Substitutions in a minibinder against a MerR family copper efflux regulator

The target is a MerR family copper efflux transcriptional regulator from Betaproteobacteria. Its site is largely helical and combines basic side chains with hydrophobic patches. All structures and binding effects described here are computed, not measured.

Target sequence: MQGMNIGQAAEASGVTAKMIRHYELVGLLPAARRTEAGYRQYGDNEVHTLRFIRQARDLGFSIAEITELVSLWQNRRRSSRVVKALAESHIQALEAKAQELLAMKATLEHLVHCCHGDERPDCPIIDTLAADVAAPEPEPASDAPLGRRRKTQFQ

Starting binder, 66 residues: SPSLKSIILAILRRVLKEKFGDRWEEIYRQFEEVISDDDDDDDDEELLEMFEASLYYIQKMAEEEQ

This is the structural model for those sequences.
């Protein structure tokens, strides 16, 4: 079977060539074979691994979870129980996130229905968003303190 | 003004110094070579993914050497 160069592997996998090299650097993907001229050469196994990684990233798995999933996928003696448990945990996390998003959507829908949408300055949307923020009240004595500089410390 | 790439590399350098002491520069050079290569086609999502992966695997390397 004829190998692919890194550009062909990137196109086939949907992973950029730079990310492929980074995955090799960190050890998530094994170091590529090289041609006699020194160019990286990729086969179907490498492309399938890259597609697996990309698909896991698209589902929201962290790098730590992807590392475990790749190891389990490549291990022919893997336990389906372990893979299922990892996926079930991730589904629960996604469900919790979805519920948060639905709650935020419902809150905004309610605020929009309550907003008169004209030139008046009172607006429940702004009032609700501002409720968690201390009213800016400096007195005119000074501008807000500049917290953007580090203390000048030596040693 | 520092770019996202330069900020990421500065953080990785600090993390490597903290975890590997005298060996930090050799390890850092390998990360810098890949992350800095071909500067004009990186987007922020890709850089952040490289950063996450780098931090995770640096921690793993430090644990294996202890």
């Amino acid at each position: 079977m004829q190998g692919m160069n890194i550009g062909q592997a990137a196109e086939a996998s949907g992973v950029t060539a730079k990310m492929i090299r980074h995955y090799e650097l960190v050890g998530l993907l094994p170091a590529a074979r090289r041609t006699e001229a020194g160019y990286r050469q990729y086969g179907d196994n490498e492309v399938h691994t890259l597609r697996f990684i990309r698909q896991a990233r698209d589902l929201g798995f962290s790098i730590a979870e992807i590392t475990e999933l790749v190891s389990l996928w490549q291990n022919r003696r893997r336990s389906s129980r372990v893979v299922k448990a990892l996926a079930e945990s991730h589904i629960q996390a996604l469900e919790a996130k979805a519920q948060e998003l639905l709650a935020m959507k419902a809150t905004l829908e309610h605020l929009v229905h309550c907003c008169h949408g004209d030139e008046r300055p009172d607006c429940p949307i702004i009032d609700t968003l501002a409720a968690d923020v201390a009213a800016p009240e400096p007195e005119p004595a000074s501008d807000a303190p500049l917290g953007r500089r580090r203390k000048t410390q030596f040693q | 003004s520092p770019s996202l790439k330069s900020i990421i590399l500065a953080i990785l350098r600090r993390v490597l110094k903290e975890k590997f002491g005298d060996r930090w520069e050799e390890i850092y050079r390998q990360f810098e070579e890949v992350i800095s290569d071909d500067d004009d086609d990186d987007d922020d999502e890709e850089l952040l993914e490289m950063f996450e992966a780098s931090l995770y695997y640096i921690q793993k390397m430090a644990e294996e050497e202890q």

Initially, an acidic binder loop faces target Lys18 and Arg21. Binder helix 2 lies against target Arg21, His22, Leu25 and Val26, while helix 3 spans the surface from target Thr16 to Ile63 and Thr67. Each round modifies the working design, the best so far, and is judged against it.

Round 1. The predicted effect of p.Asp39Ser + p.Asp40Glu on binding is about neutral. Neither binder loop position holds a steady contact with the target before or after, which probably explains the tolerance. The starting sequence remains the working design.

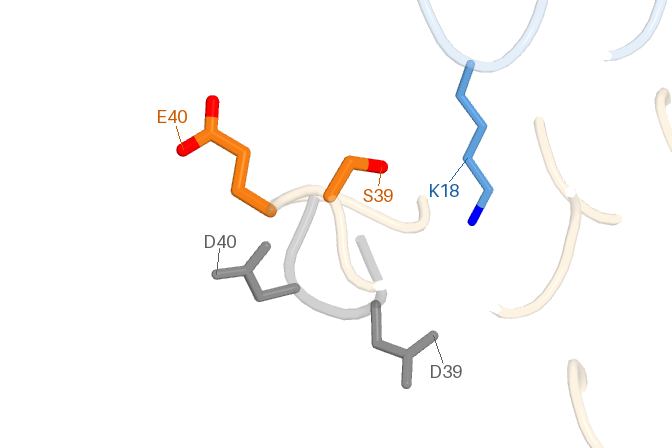
Binder p.Asp39Ser + p.Asp40Glu with target Lys18, showing old side chains in gray, new ones in orange and target residues in blue. The close-ups each come from a single predicted structure, whose polar contacts are dashed; the description keeps to bonds found in a majority of the models.

Round 2. For p.Ser54Asn + p.Tyr57Trp, the computed verdict is a large loss. In helix 3, binder Asn54 keeps serine's hydrogen bond to target His22 and adds packing there. Binder Tyr57 rests against target Val26, Leu28, Ile63 and Thr67 and hydrogen-bonds to Thr67, whereas tryptophan retains only Val26. The bulkier ring may fit poorly, although neither substitution is tested alone.

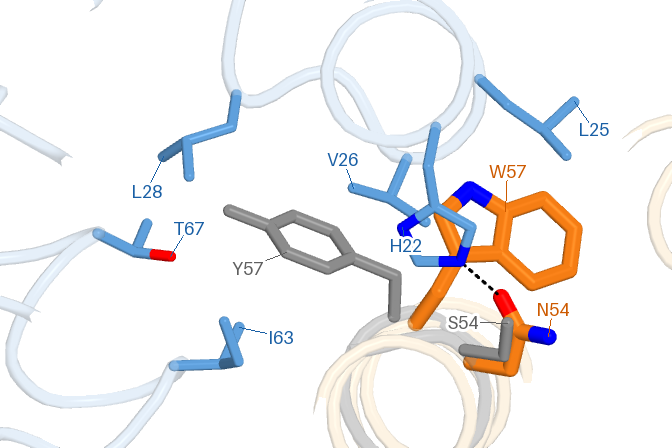
Binder p.Ser54Asn + p.Tyr57Trp with target His22, Val26, Leu28, Ile63 and Thr67.

Round 3. With p.Asp37Phe + p.Glu52Met, the binder is expected to be a much looser partner. Binder loop residue Asp37 forms a salt bridge with target Arg21, and binder Glu52 in helix 3 hydrogen-bonds to the backbone of target Ile63. Hydrophobic side chains can supply neither interaction, but the variant cannot be placed reliably, so its contacts are unknown.

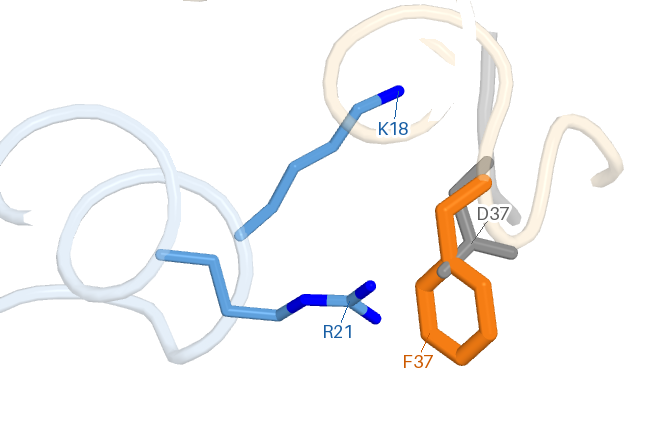
Binder p.Asp37Phe with target Lys18 and Arg21.

Round 4. The modelled effect of p.Ile35Val + p.Ala53Leu + p.Tyr56Arg is a large reduction in binding. Binder Val35 preserves a backbone hydrogen bond to target Lys18, and Leu53 extends alanine's contact with target Ile63 to His22 and Tyr23. However, binder Arg56 touches only target Ala64, where tyrosine also covers Ile63 and Thr67, and binder Glu52 loses its hydrogen bond. These losses may outweigh the added packing.

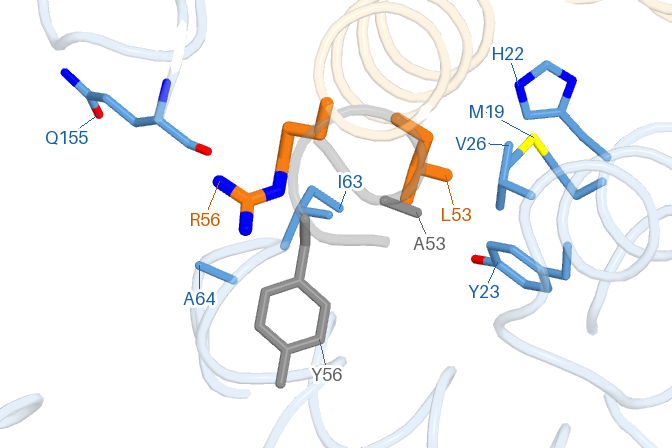
Binder p.Ala53Leu + p.Tyr56Arg with target His22, Tyr23, Ile63 and Ala64.

Round 5. For p.Tyr56Arg + p.Tyr57His, the predicted verdict is a loss. Both binder positions give up target Ile63 and Thr67, although His57 gains hydrogen bonds to the backbone of target Leu25 and Val26. Binder Glu52 also loses its hydrogen bond, and binder Glu46 its packing against target Thr16. Removing both tyrosines plausibly leaves the Ile63 patch of the target poorly covered.

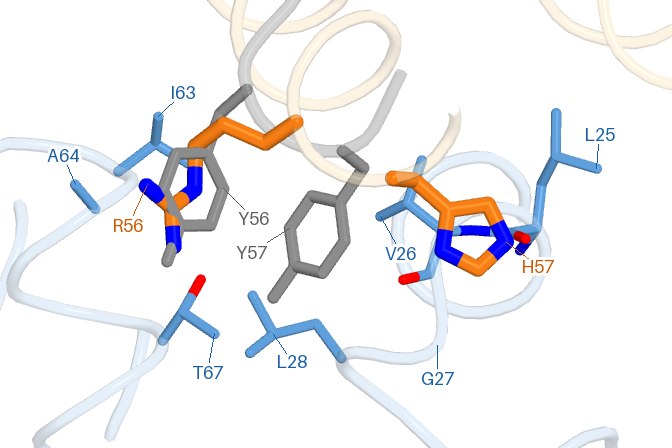
Binder p.Tyr56Arg + p.Tyr57His with target Leu25, Val26, Ile63, Ala64 and Thr67.

Round 6. Introducing p.Glu52Thr + p.Tyr57Val is predicted to give the target a far looser partner. Binder Thr52 only grazes target Ile63, without glutamate's hydrogen bond, and binder Val57 keeps just target Val26 from the tyrosine's contacts. Both side chains may lack the reach to anchor helix 3.

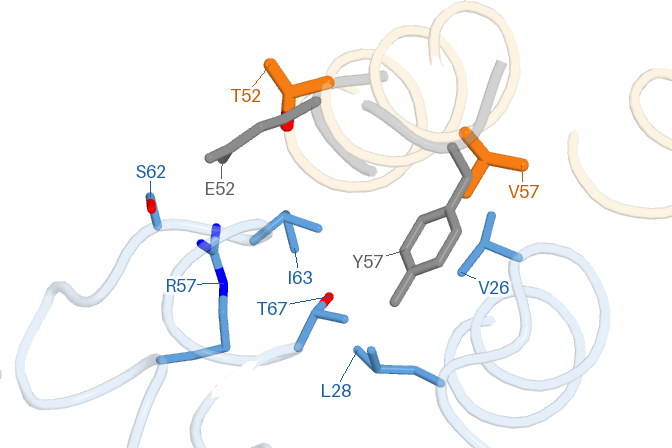
Binder p.Glu52Thr + p.Tyr57Val with target Val26, Leu28, Ile63 and Thr67.

Round 7. The computed effect of p.Phe31Ile + p.Tyr57Leu is a reduction in binding. In helix 2, binder Ile31 retains target Leu25 but loses phenylalanine's contact with Val26. Binder Leu57 meets only target Val26 and, like tryptophan and valine before it, makes no hydrogen bond. This suggests that hydrophobicity alone is insufficient at position 57.

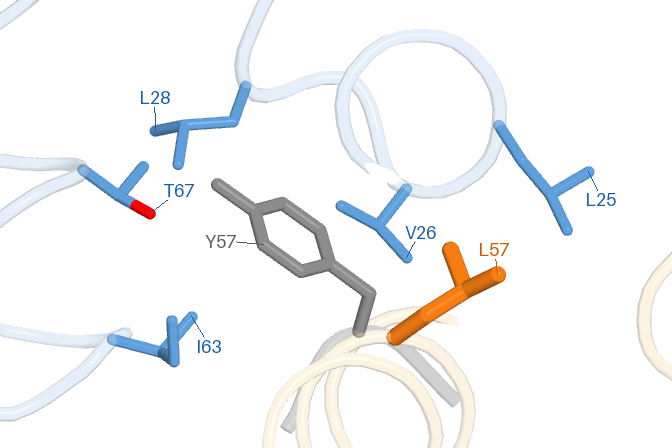
Binder p.Tyr57Leu with target Val26, Leu28, Ile63 and Thr67.

Round 8. For p.Glu46Asn + p.Glu49Asp, the modelled verdict is a loss. In helix 3, binder Asn46 exchanges a hydrogen bond to target Thr16 for one to target Arg57. Binder Asp49 keeps the salt bridge to that arginine but, being shorter, loses target Met19 and Tyr23. New binder loop contacts with target Thr16, Ala17 and Arg21 apparently fail to compensate.

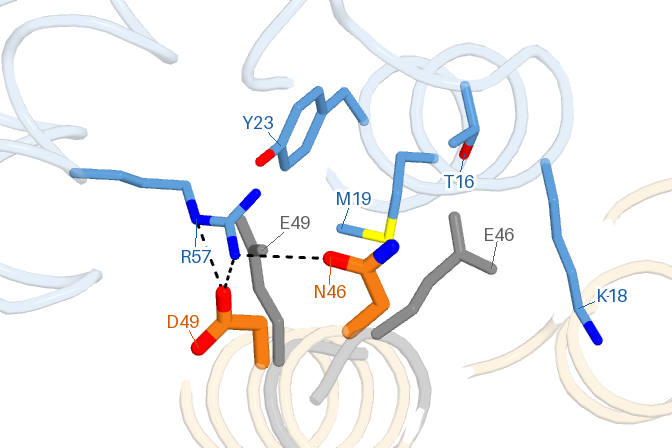
Binder p.Glu46Asn + p.Glu49Asp with target Thr16, Met19, Tyr23 and Arg57.

Round 9. With p.Lys5Arg + p.Ala53Ile, the binder is expected to be an essentially unchanged partner. Binder position 5, in helix 1, still puts a positive charge near target Lys18. Binder Ile53 adds packing against target His22, Tyr23 and Val26, while binder Asp37 and Glu52 lose hydrogen bonds. These changes may cancel, and the substitutions are not retained.

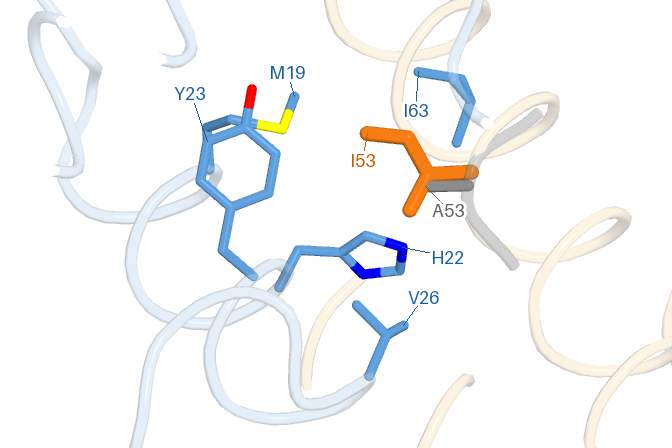
Binder p.Ala53Ile with target His22, Tyr23, Val26 and Ile63.

Round 10. The predicted effect of p.Glu46Asp + p.Tyr57His on binding is an improvement. Binder Asp46 leaves target Thr16, stays against Met19 and gains a salt bridge to target Arg57. Binder His57 gives up tyrosine's wider contacts but touches target Val26 and hydrogen-bonds to its backbone. Round 5 also contains this histidine, so the difference probably lies in adding Asp46, keeping Tyr56, or both. Both substitutions enter the working design.

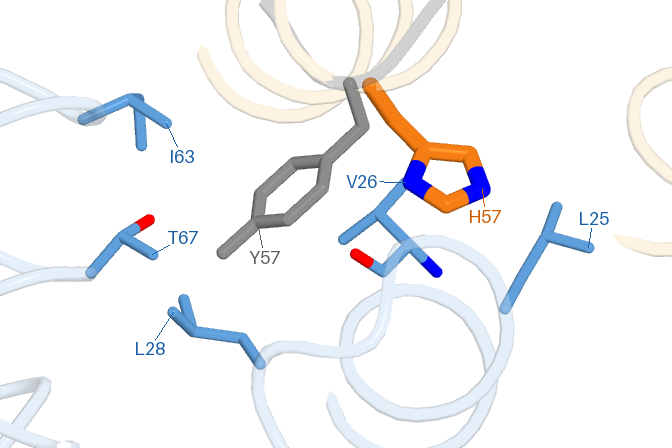
Binder p.Tyr57His with target Leu25, Val26, Leu28, Ile63 and Thr67.

Round 11. For p.Phe31Leu + p.Val34Ile + p.Glu49Thr, the computed verdict is a gain. Binder Leu31 maintains contact with target Leu25, which binder Gln30 now also touches. Binder Ile34 keeps valine's packing and adds a backbone hydrogen bond to target Lys18. Binder Thr49 loses target Tyr23 and trades the salt bridge with target Arg57 for a hydrogen bond. Helix 2 may sit better, and binder Asp46 may make a second acid unnecessary, but no contribution is isolated. All three substitutions are carried forward.

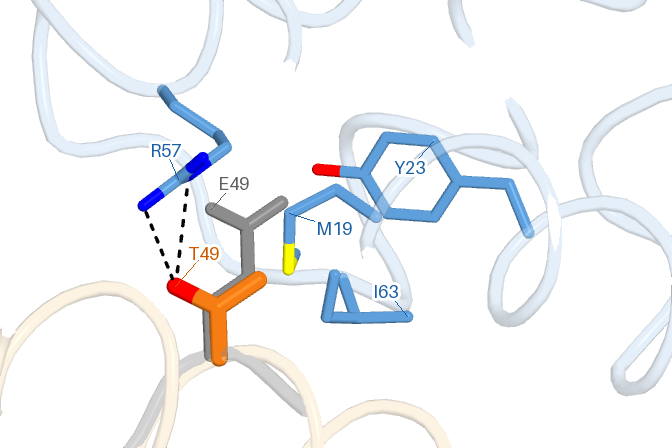
Binder p.Glu49Thr with target Met19, Tyr23, Arg57 and Ile63, the old binder superimposed on the new pose.

Round 12. Introducing p.Leu31Ile + p.Asp46Glu + p.Glu52Asp is predicted to give a much looser partner. Binder Ile31 and Asp52 preserve their predecessors' contacts, whereas Glu46 returns to target Thr16 and abandons target Arg57. The lost salt bridge is a plausible cause, though the other substitutions may carry costs that the contacts do not reveal.

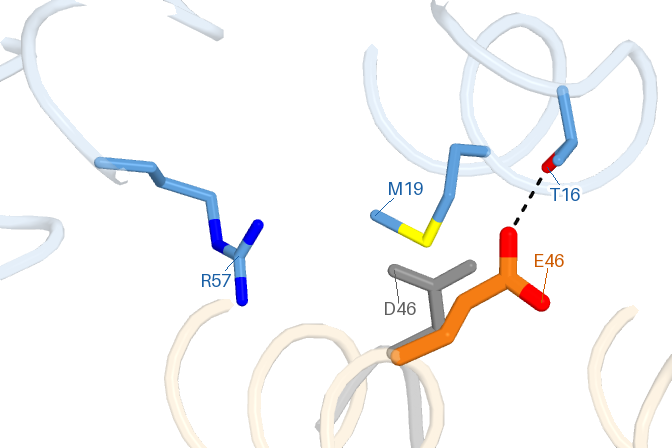
Binder p.Asp46Glu with target Thr16, Met19 and Arg57.

Round 13. The modelled effect of p.Leu9Met + p.Asp42Ile + p.Asp46His is a large reduction in binding. Binder position 9 has no stable target contact in either form. Binder Ile42 and His46 still touch target Lys18 and Met19, respectively, but the salt bridges to target Lys18 and Arg57 disappear. Charge pairing here probably matters, and a new bridge from binder Glu52 to target Arg57 does not appear to replace it.

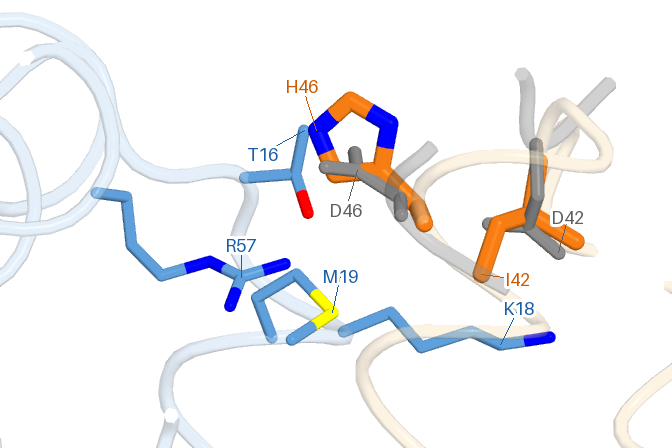
Binder p.Asp42Ile + p.Asp46His with target Lys18, Met19 and Arg57.

Round 14. For p.Ile35Glu + p.Asp40Tyr + p.Glu52Asn, the predicted verdict is a large loss. Beforehand, binder Ile35 bonds through its backbone to target Lys18, binder Asp40 brushes that lysine, and binder Glu52 engages target Ile63. The variant's placement is too uncertain for contacts to explain the result.

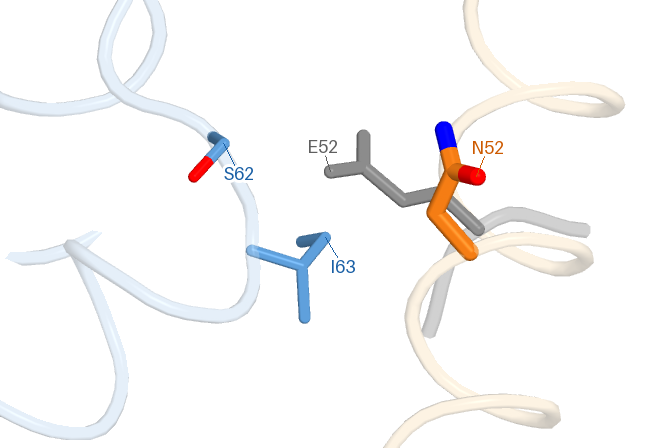
Binder p.Glu52Asn with target Ser62 and Ile63.

Round 15. With p.Lys5Ala + p.Met50Arg + p.Glu52Gln, the binder is expected to hold the target far more loosely. No dependable arrangement of the complex emerges. Binder Met50 normally nestles against target Lys18, Met19 and His22, where arginine could introduce repulsion. Neutralizing binder Glu52 may also weaken its hydrogen bond, and any benefit of removing the binder's Lys5 charge is obscured.

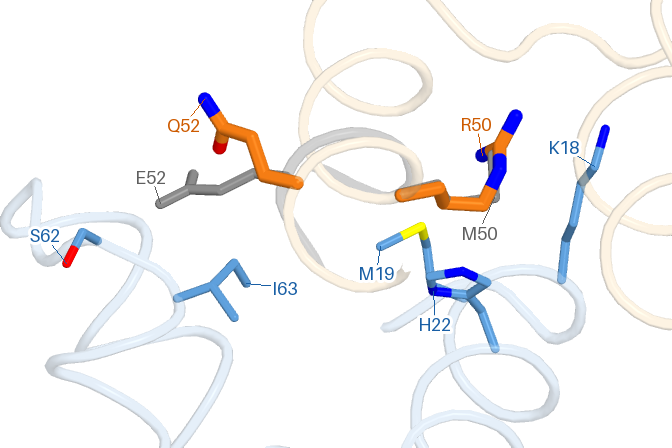
Binder p.Met50Arg + p.Glu52Gln with target Lys18, Met19, His22 and Ile63.

Round 16. The computed effect of p.Asp40Pro + p.Glu52Lys + p.Ala53Val is a large reduction in binding. Binder Pro40 loses a marginal contact with target Lys18. Binder Lys52 cannot accept the hydrogen bond from target Ile63 and scarcely meets that residue. Binder Val53 gains target His22 and Val26, and binder His57 bonds to target Thr67, so the charge reversal or a stiffened loop may be responsible.

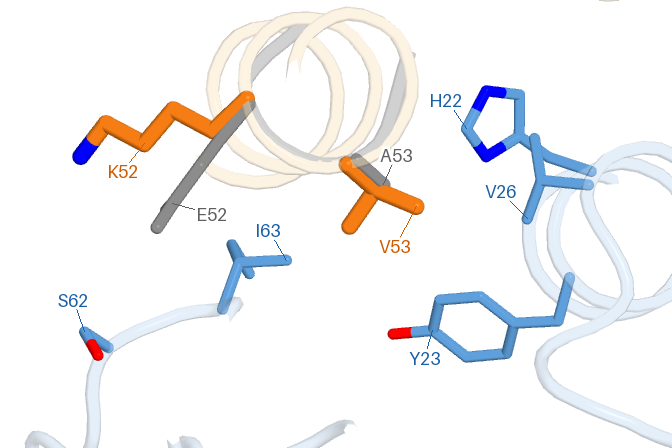
Binder p.Glu52Lys + p.Ala53Val with target His22, Val26, Ser62 and Ile63.

Round 17. For p.Glu18Lys + p.Ala53Met, the modelled verdict is a large loss. Binder position 18, in helix 1, makes no lasting target contact either way. Binder Met53 adds target His22, Tyr23 and Leu28, but binder Glu52 loses its hydrogen bond. A similar trade is neutral in round 9, so contacts alone do not explain this result. Methionine's shape or the added positive charge may contribute.

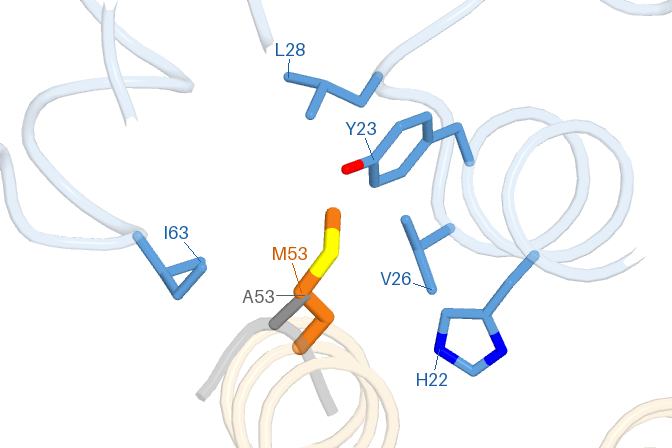
Binder p.Ala53Met with target His22, Tyr23, Val26, Leu28 and Ile63.

The best design overall comes from round 11 and carries p.Phe31Leu + p.Val34Ile + p.Glu46Asp + p.Glu49Thr + p.Tyr57His. It is predicted to bind better than the start, with a confidently modelled interface.

Final binder: SPSLKSIILAILRRVLKEKFGDRWEEIYRQLEEIISDDDDDDDDEDLLTMFEASLYHIQKMAEEEQ

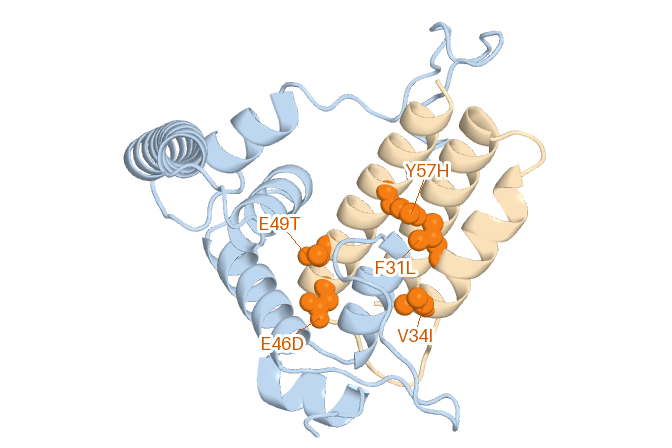
The final complex, with the target pale blue, the binder pale orange and side chains that differ from the start as orange spheres.

The predictions favor a binder that meets the target's basic residues with acids: binder Asp37, Asp42 and Asp46 pair with target Arg21, Lys18 and Arg57, respectively. Alongside Asp46, a small hydrogen-bonding threonine suffices at binder position 49. Hydrophobic binder residues Leu31, Ile34 and Met50 cover the surface around target Met19, His22 and Leu25. At target Ile63, the favored binder combination is Glu52 to bond with the backbone, a small Ala53 and an aromatic Tyr56. Binder Ser54 and His57 provide hydrogen bonds to target His22 and the Val26 backbone.

Because every round combines substitutions, the rules for single positions remain inferences. The predictions disfavor designs that remove the salt-bridging aspartates, replace Glu52, put arginine at binder position 50 or 56, or leave binder position 57 without a hydrogen bond. Enlarging binder Ala53 adds contacts but never accompanies a predicted gain, so extra packing there appears less useful than preserving the surrounding polar anchors.